The target is a leptin-like protein from Syngnathidae.

Target sequence: MDCITLAILVSVSQVWGAVTAAPMSVEVIRMKATVEGKSKQLVARLNKIQVPPGMTLAPPADRLDGLSSVVTLLDGYDKLISDSLNVSQVKAEISWLKSYLGQWKKGRCGEAKANRTSTAGGALQRLQSQQSYVLTVGIEALVRVKDILTRMLQNMEHLDKC

Starting binder: MSKERREEIERSLRRLHVSEEMYRKYPFLNEARKELPYPTSPEDARTAKEKFLKVFEKYEKLPLSEKEKKAFLQFMIVNSHAAYLYSLLEEQ

Backbone model:
């Protein structure tokens, strides 16, 4: 990049405003496109799961606050989804998203995991305490994964921070 | 627990069911519900919870079609959730 090109990029960044200090990288754009595509596919698959009448309670909303919270929630809910529910493709897709976002978290956020313990944990931890109700917990976990992905798809900026 | 939360749980228990059409379409479920009756009390729910694994393992071994497996899973989910809801009511 020559000096004239660099000067133009710096000028545009400063005119755009203080909120945008640097342009989004091509790799971040590709990551979001990948996550968007995989998440849409997974949500479509989750929508096909039949939930018995009367099963819906007003579930607590999980707090989405960056890559750490999304990875923690996907990992926690995946572990609660029993193989007895016969949803192996759903679990494979959740695991893939968790691993993909986990790699991005490590690359962008370093080892900040210790500073974010329990940030996403309240609703997840309460469901984990009920693991003896394996099928209920698994269905609730599937519903919560769908909610998380839907809300992430509505606001991909959750992936911009740690 | 708030009064509103208790009422929500009680409404869910009243609505939670396997349809009678399901029992007509999949007659084997009538035998399953004899083994695992829908709980009507926290005590019934605790008794049902102790049977879930045995009932699940019994029917998992049967040569059920894919549609029958889904129907059985729906039946088991309803019973698991009812037991869970009664556990919430007990905790107050």
């Amino acid at each position: 990049m020559d000096c004239i090109t660099l000067a133009i990029l710096v000028s545009v960044s400063q005119v755009w405003g203080a909120v945008t200090a640097a342009p989004m990288s091509v790799e971040v754009i590709r990551m979001k496109a990948t996550v968007e595509g995989k998440s849409k596919q997974l949500v479509a698959r989750l929508n096909k799961i039949q939930v018995p009448p009367g099963m819906t309670l007003a579930p607590p909303a999980d707090r989405l606050d960056g890559l750490s919270s999304v990875v923690t929630l996907l990992d926690g809910y995946d572990k609660l989804i029993s193989d007895s529910l016969n949803v192996s493709q759903v679990k494979a897709e959740i695991s893939w998203l968790k691993s993909y976002l986990g790699q991005w978290k490590k690359g962008r956020c370093g080892e900040a995991k210790a500073n974010r313990t329990s940030t996403a944990g309240g609703a997840l931890q309460r469901l984990q305490s009920q693991q003896s109700y394996v099928l209920t917990v698994g269905i609730e976990a599937l519903v919560r994964v769908k909610d998380i992905l839907t809300r992430m798809l509505q606001n991909m900026e959750h992936l911009d921070k740690c | 627990m708030s009064k509103e939360r208790r009422e929500e749980i009680e409404r869910s228990l009243r609505r939670l069911h396997v349809s009678e059409e399901m029992y007509r379409k999949y007659p084997f479920l009538n035998e399953a519900r004899k083994e695992l009756p829908y709980p009507t009390s926290p005590e019934d729910a605790r008794t049902a919870k102790e049977k879930f694994l045995k009932v699940f393992e019994k029917y998992e071994k049967l040569p059920l079609s894919e549609k029958e497996k889904k129907a059985f899973l729906q039946f088991m989910i309803v019973n698991s959730h009812a037991a869970y809801l009664y556990s919430l009511l007990e905790e107050q």

All structures and binding effects here are computed rather than measured, and may be mistaken.

## Step 1: S65T

The first edit, S65T, adds a methyl group to a binder loop residue that has no stable contact with the target. The prediction places it above the starting design, so it becomes the parent. Thr65 makes no stable contact either, although elsewhere the binder's Phe52 now meets target Leu135. The effect may be indirect, and the contacts do not really explain it.

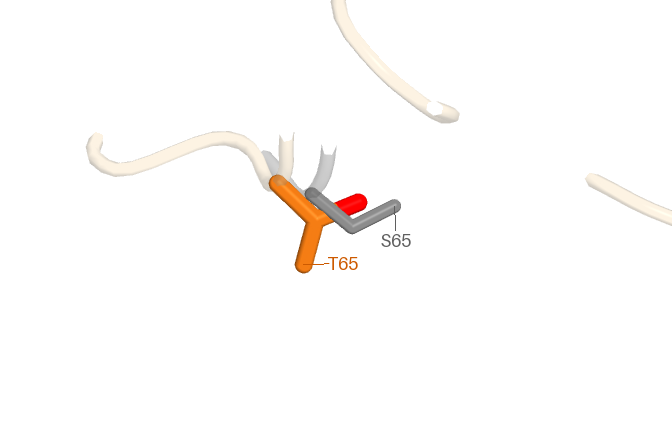
S65T, with the old side chain gray and the new one orange; target residues, blue in these close-ups, are too distant to appear here. Each close-up shows one of several predicted models, with close polar atoms joined by dashes; the discussion ignores those that don't recur across predictions.

## Step 2: S80E

Ser80, on the binder's fifth helix, hydrogen-bonds to target Thr136. S80E probably leaves the binder holding the target more tightly, and is carried forward. Glu80 keeps bonding to Thr136, reaches the backbone of target Val134 and Leu135, and lies against Tyr133 and Leu135. These residues begin a target helix, where exposed backbone NH groups typically welcome a carboxylate, which may explain the gain.

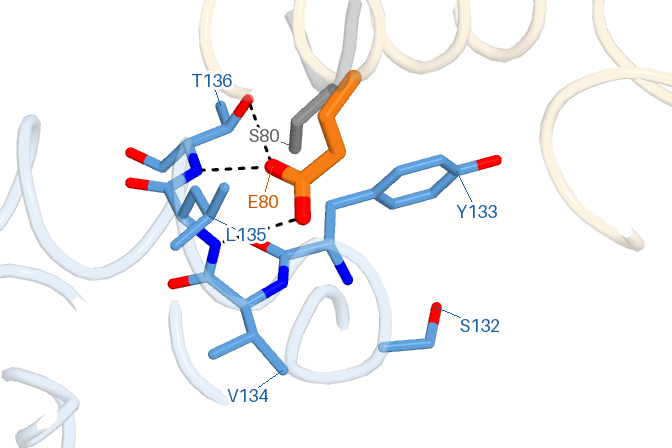
S80E beside target residues Ser132 through Thr136.

## Step 3: F56L and L85Y

F56L shrinks a residue on the binder's fourth helix that rests on target Ser84, while L85Y enlarges one on the fifth that only grazes target Thr56. Predicted binding remains comparable, and the parent stays. Leu56 touches target Ser84 and Leu135, and Tyr85 meets Leu57 and bonds to the Gly54 backbone. However, the binder's Ser12 and Leu16 lose hold of Gly54, and its Arg5 comes near the like-charged target Arg144. Gains and losses may simply cancel.

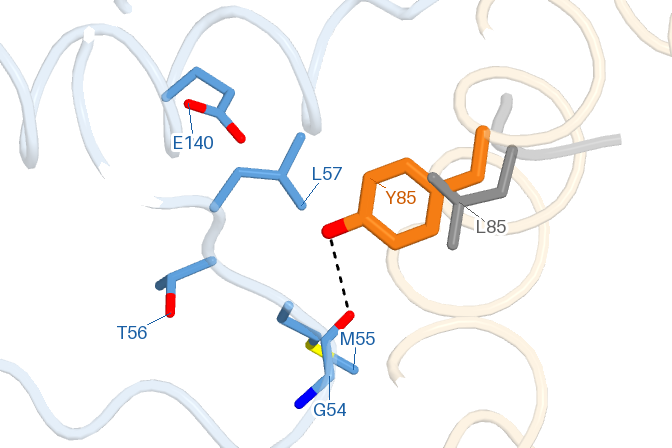
L85Y with target Gly54, Met55, Thr56, Leu57 and Glu140.

## Step 4: F56W

F56W puts a larger ring in place of the binder's phenylalanine against target Ser84. Its modelled effect on target engagement is about neutral, so the edit is set aside. Trp56 adds a contact with target Leu135, while the binder's Lys49 loses Ser132 and Tyr133. There seems to be room for the indole, but little reward for it alone.

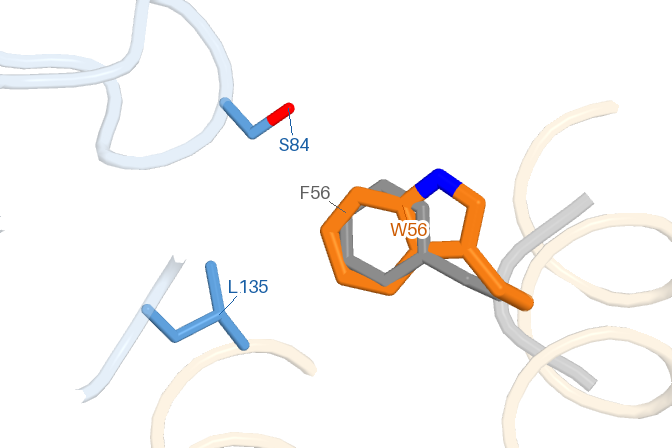
F56W next to target Ser84 and Leu135.

## Step 5: L73F and E80S

L73F alters a fifth-helix residue nestled against target Leu85 and Leu135, and E80S restores serine where glutamate bonds to the stretch from Val134 to Thr136. In this model, the pair leaves the binder far worse at binding, and both are dropped. No reliable bound arrangement emerges, so there are no new contacts to read. Earlier designs docked with Ser80, which raises the suspicion that Phe73 fits poorly, but this step cannot apportion the loss.

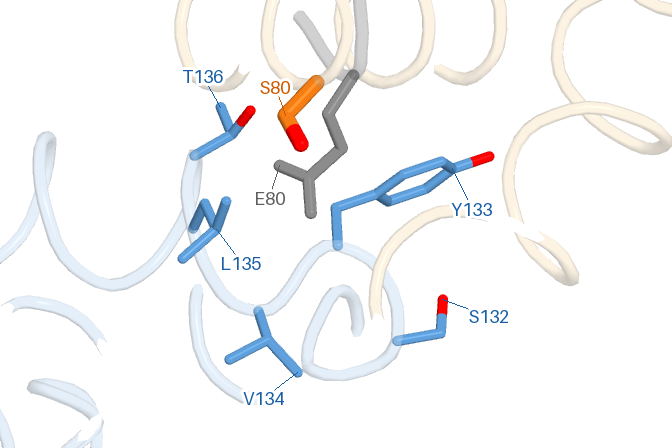
E80S alongside target residues Ser132 through Thr136.

## Step 6: V78A

V78A trims a fifth-helix valine that sits against target Pro52. The calculation puts it below the parent, and valine stays. Ala78 has no lasting target contact, and the binder's Gln74 also slips off Pro52. A proline ring offers a small nonpolar surface, and alanine is presumably too short to cover it.

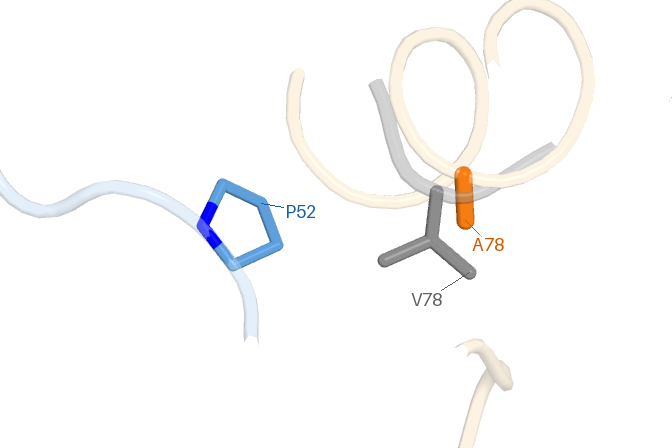
V78A opposite target Pro52.

## Step 7: S12D and M76L

Ser12, on the binder's first helix, hydrogen-bonds to target Gly54 and Thr56, while Met76, on the fifth, merely brushes Leu135. With S12D and M76L, the binder probably holds the target about as tightly, and the parent is unchanged. Asp12 still bonds to Thr56 and now simply rests against Gly54, while Leu76 remains marginal. Each replacement seems to do much the same job as its predecessor.

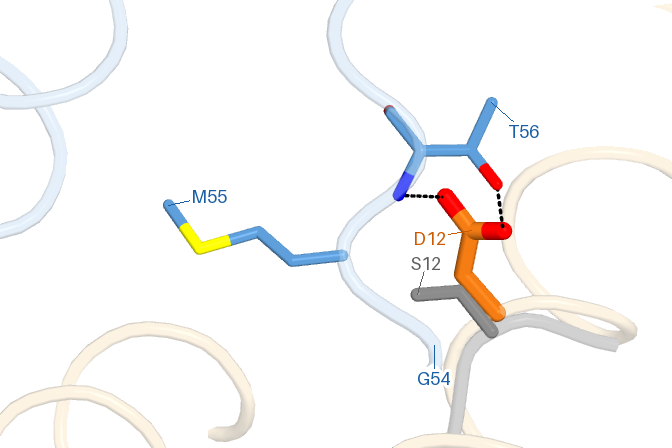
S12D near target Gly54, Met55 and Thr56.

## Step 8: Y84S

The binder's Tyr84, on the fifth helix, lies across target Gln130, Tyr133 and Thr136. After Y84S, predicted binding deteriorates sharply, and the edit is discarded. The serine retains only the contact with Tyr133. The likely cost is the broad ring surface, which spans several target side chains as a small hydroxyl-bearing residue cannot.

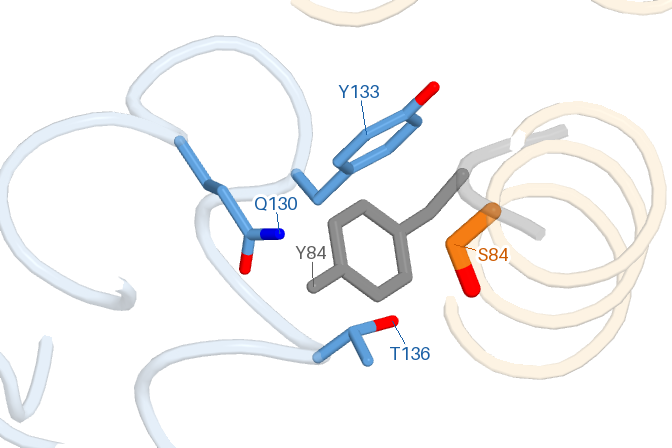
Y84S with target Gln130, Tyr133 and Thr136.

## Step 9: I77A

I77A shortens a fifth-helix residue that fits among target Pro52, Met55, Leu135 and Ile139. Computed engagement falls relative to the parent, which keeps its isoleucine. Ala77 still touches Met55 and Leu135 but no longer reaches Pro52 or Ile139. Isoleucine appears to fill a hydrophobic pocket between the target's loop and helix, and alanine probably leaves it partly empty.

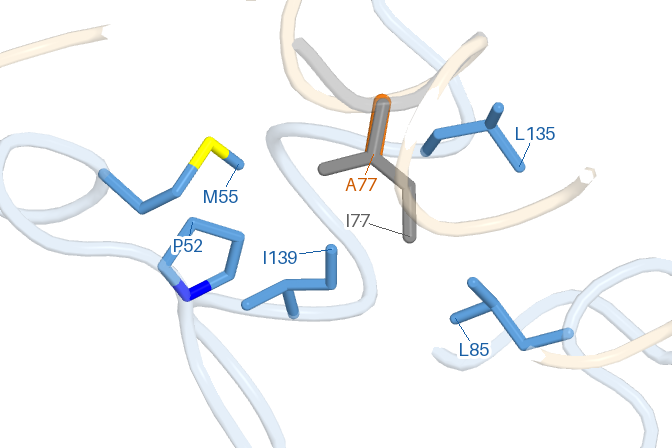
I77A among target Pro52, Met55, Leu85, Leu135 and Ile139.

## Step 10: Q74Y and I77E

Q74Y places a ring where the binder's glutamine touches target Pro52, and I77E puts an acid in place of the isoleucine in the neighboring pocket. The model makes this binder much worse at binding, so neither edit survives. Tyr74 still touches just Pro52, while Glu77 loses Pro52 and sits against Met55, Leu135 and Ile139. Burying a charge among those nonpolar side chains is the likeliest problem, though the two edits are not separated.

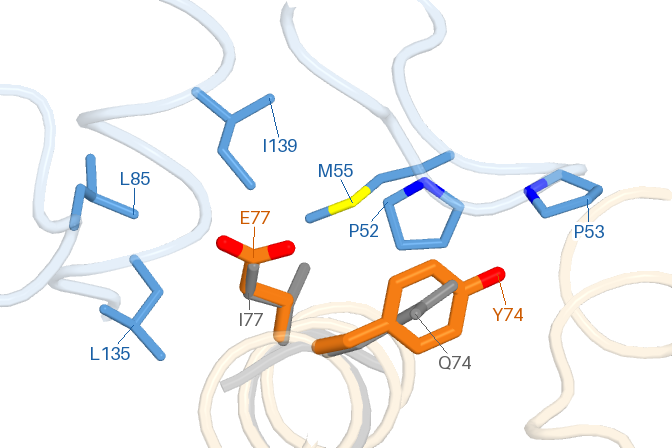
I77E and Q74Y with target Pro52, Pro53, Met55, Leu135 and Ile139.

## Step 11: Y84A

Y84A swaps the binder's tyrosine over target Gln130, Tyr133 and Thr136 for a small nonpolar residue. The prediction ranks it far below the parent, and Tyr84 is retained. Like serine, alanine reaches only Tyr133. Since polar and nonpolar small residues fare alike, the missing bulk of the ring is the more plausible cause in both cases.

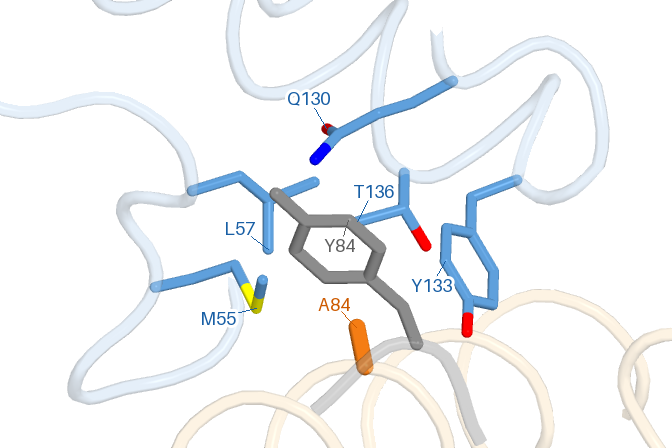
Y84A with target Met55, Leu57, Gln130, Tyr133 and Thr136.

## Step 12: H81R

His81, on the binder's fifth helix, leans on target Met55 and hydrogen-bonds to Thr136 and the Thr56 backbone. H81R probably leaves the binder holding the target much less tightly, and is not kept. Arg81 makes an attractive-looking salt bridge with target Glu140 and still contacts Met55 and Thr136. But the bond to Thr56 goes, and the binder's Ile77 and Val78 both lose Pro52. The longer side chain may disturb the fit of the target loop, at a cost the ion pair cannot repay.

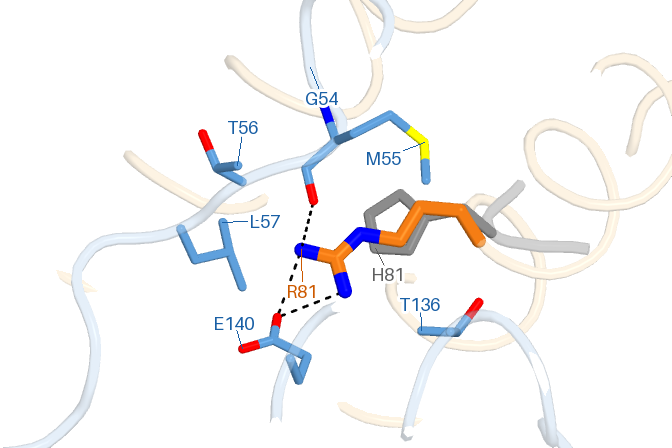
H81R with target Gly54 through Leu57, Thr136 and Glu140.

## Step 13: F56L

F56L now comes alone, replacing the binder's ring against target Ser84. Modelled binding stays comparable, and the parent stands. Leu56 keeps the Ser84 contact, so this position does not seem to require an aromatic residue. The bond from binder Lys49 to target Ser132 disappears, as it does in both neutral and harmful steps, making it a poor guide to the outcome.

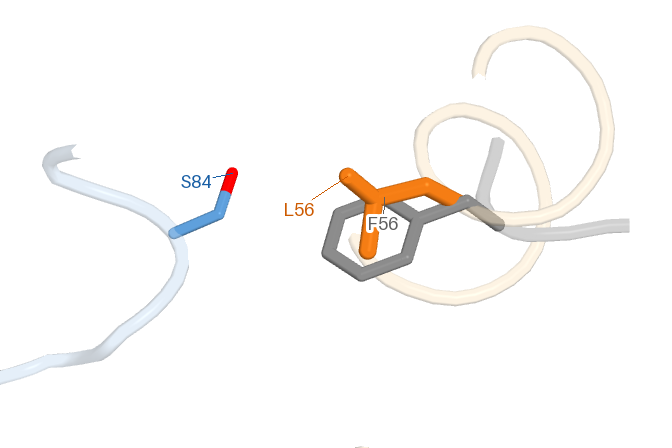
F56L beside target Ser84.

## Step 14: R15N and E80Y

R15N shortens a first-helix residue touching target Gly54, and E80Y replaces the glutamate bonded to Val134, Leu135 and Thr136. Predicted engagement is about level with the parent, so neither is adopted. Asn15 only skims target Pro53 and Gly54. Tyr80 gives up the hydrogen bonds but lies against Tyr133, Val134 and Leu135, and the binder's Gln74 gains a bond to the target Gln50 backbone. Packing may compensate for the lost polar contacts, although the paired edit makes that uncertain.

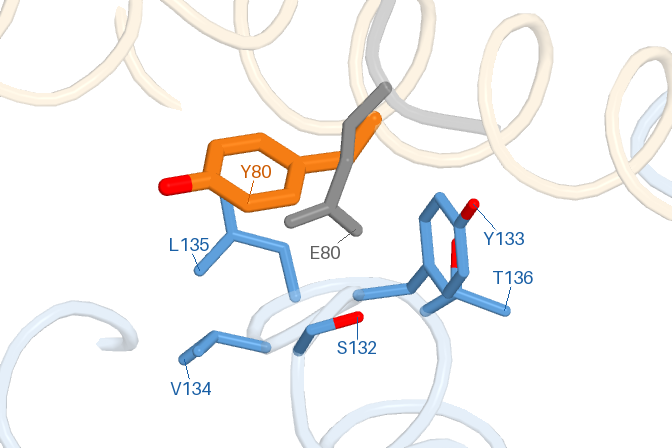
E80Y against target residues Ser132 through Thr136.

## Step 15: F56W and Q74W

F56W and Q74W introduce tryptophans where the binder touches target Ser84 and Pro52, respectively. In this model, the binder comes out better at binding, and both edits are kept. Trp56 again contacts Ser84 and Leu135, while Trp74 spreads across target Gln50, Val51, Pro52 and Pro53. Because F56W alone is neutral on the same parent, the gain probably comes from Trp74, perhaps with help from the pairing. A broad indole suits proline rings, and it covers more of this loop than glutamine or tyrosine does.

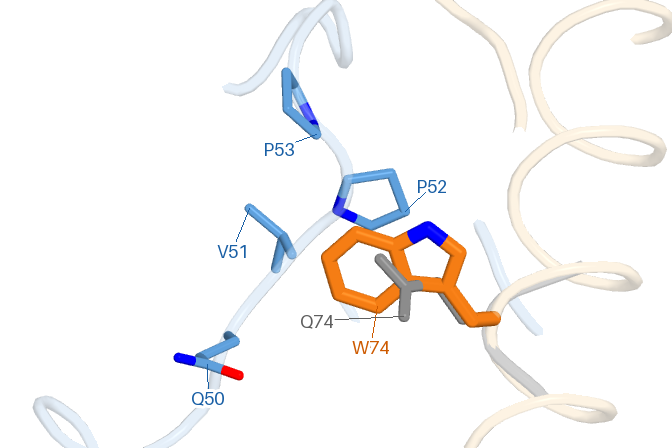
Q74W along target Gln50, Val51, Pro52 and Pro53.

## The resulting binder

The best design overall comes from step 15 and carries F56W, S65T, Q74W and S80E. It is predicted to bind far better than the starting design, with a confidently modelled interface.

Final binder: MSKERREEIERSLRRLHVSEEMYRKYPFLNEARKELPYPTSPEDARTAKEKFLKVWEKYEKLPLTEKEKKAFLWFMIVNEHAAYLYSLLEEQ

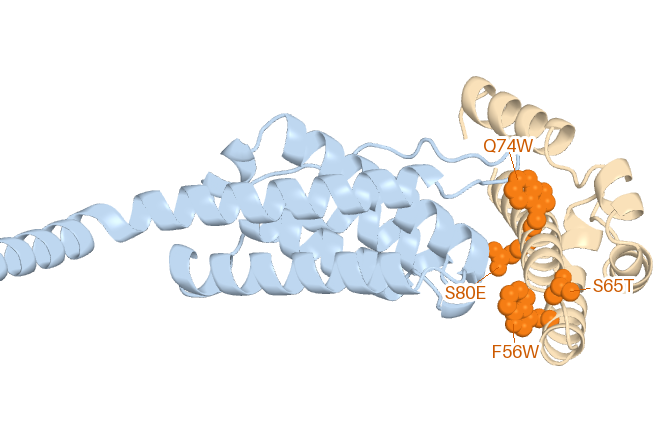
The final complex, with the target pale blue, the binder pale orange and the side chains that differ from the start as orange spheres.

## What the target wants

The predictions favor a binder whose fifth helix bridges the target's Gln50 to Thr56 loop and its Gln130 to Ile139 segment. Against the loop and adjoining pocket, they favor hydrophobic bulk: tryptophan at binder position 74 over the prolines, isoleucine at 77 and valine at 78. Leu73, against target Leu85 and Leu135, is safest left alone.

Further along, they favor glutamate at binder position 80 to bond with the start of the target helix, though tyrosine may serve. Position 81 does better with compact histidine linking target Thr56 and Thr136, and 84 with tyrosine covering Gln130, Tyr133 and Thr136. Binder position 56 tolerates leucine, phenylalanine or tryptophan, and 12, 15, 76 and 85 look forgiving, though these four are changed only in pairs.

The changes to avoid, by these predictions, are small side chains at binder positions 77, 78 and 84, arginine at 81 despite its salt bridge, and probably a charge in the pocket around 77.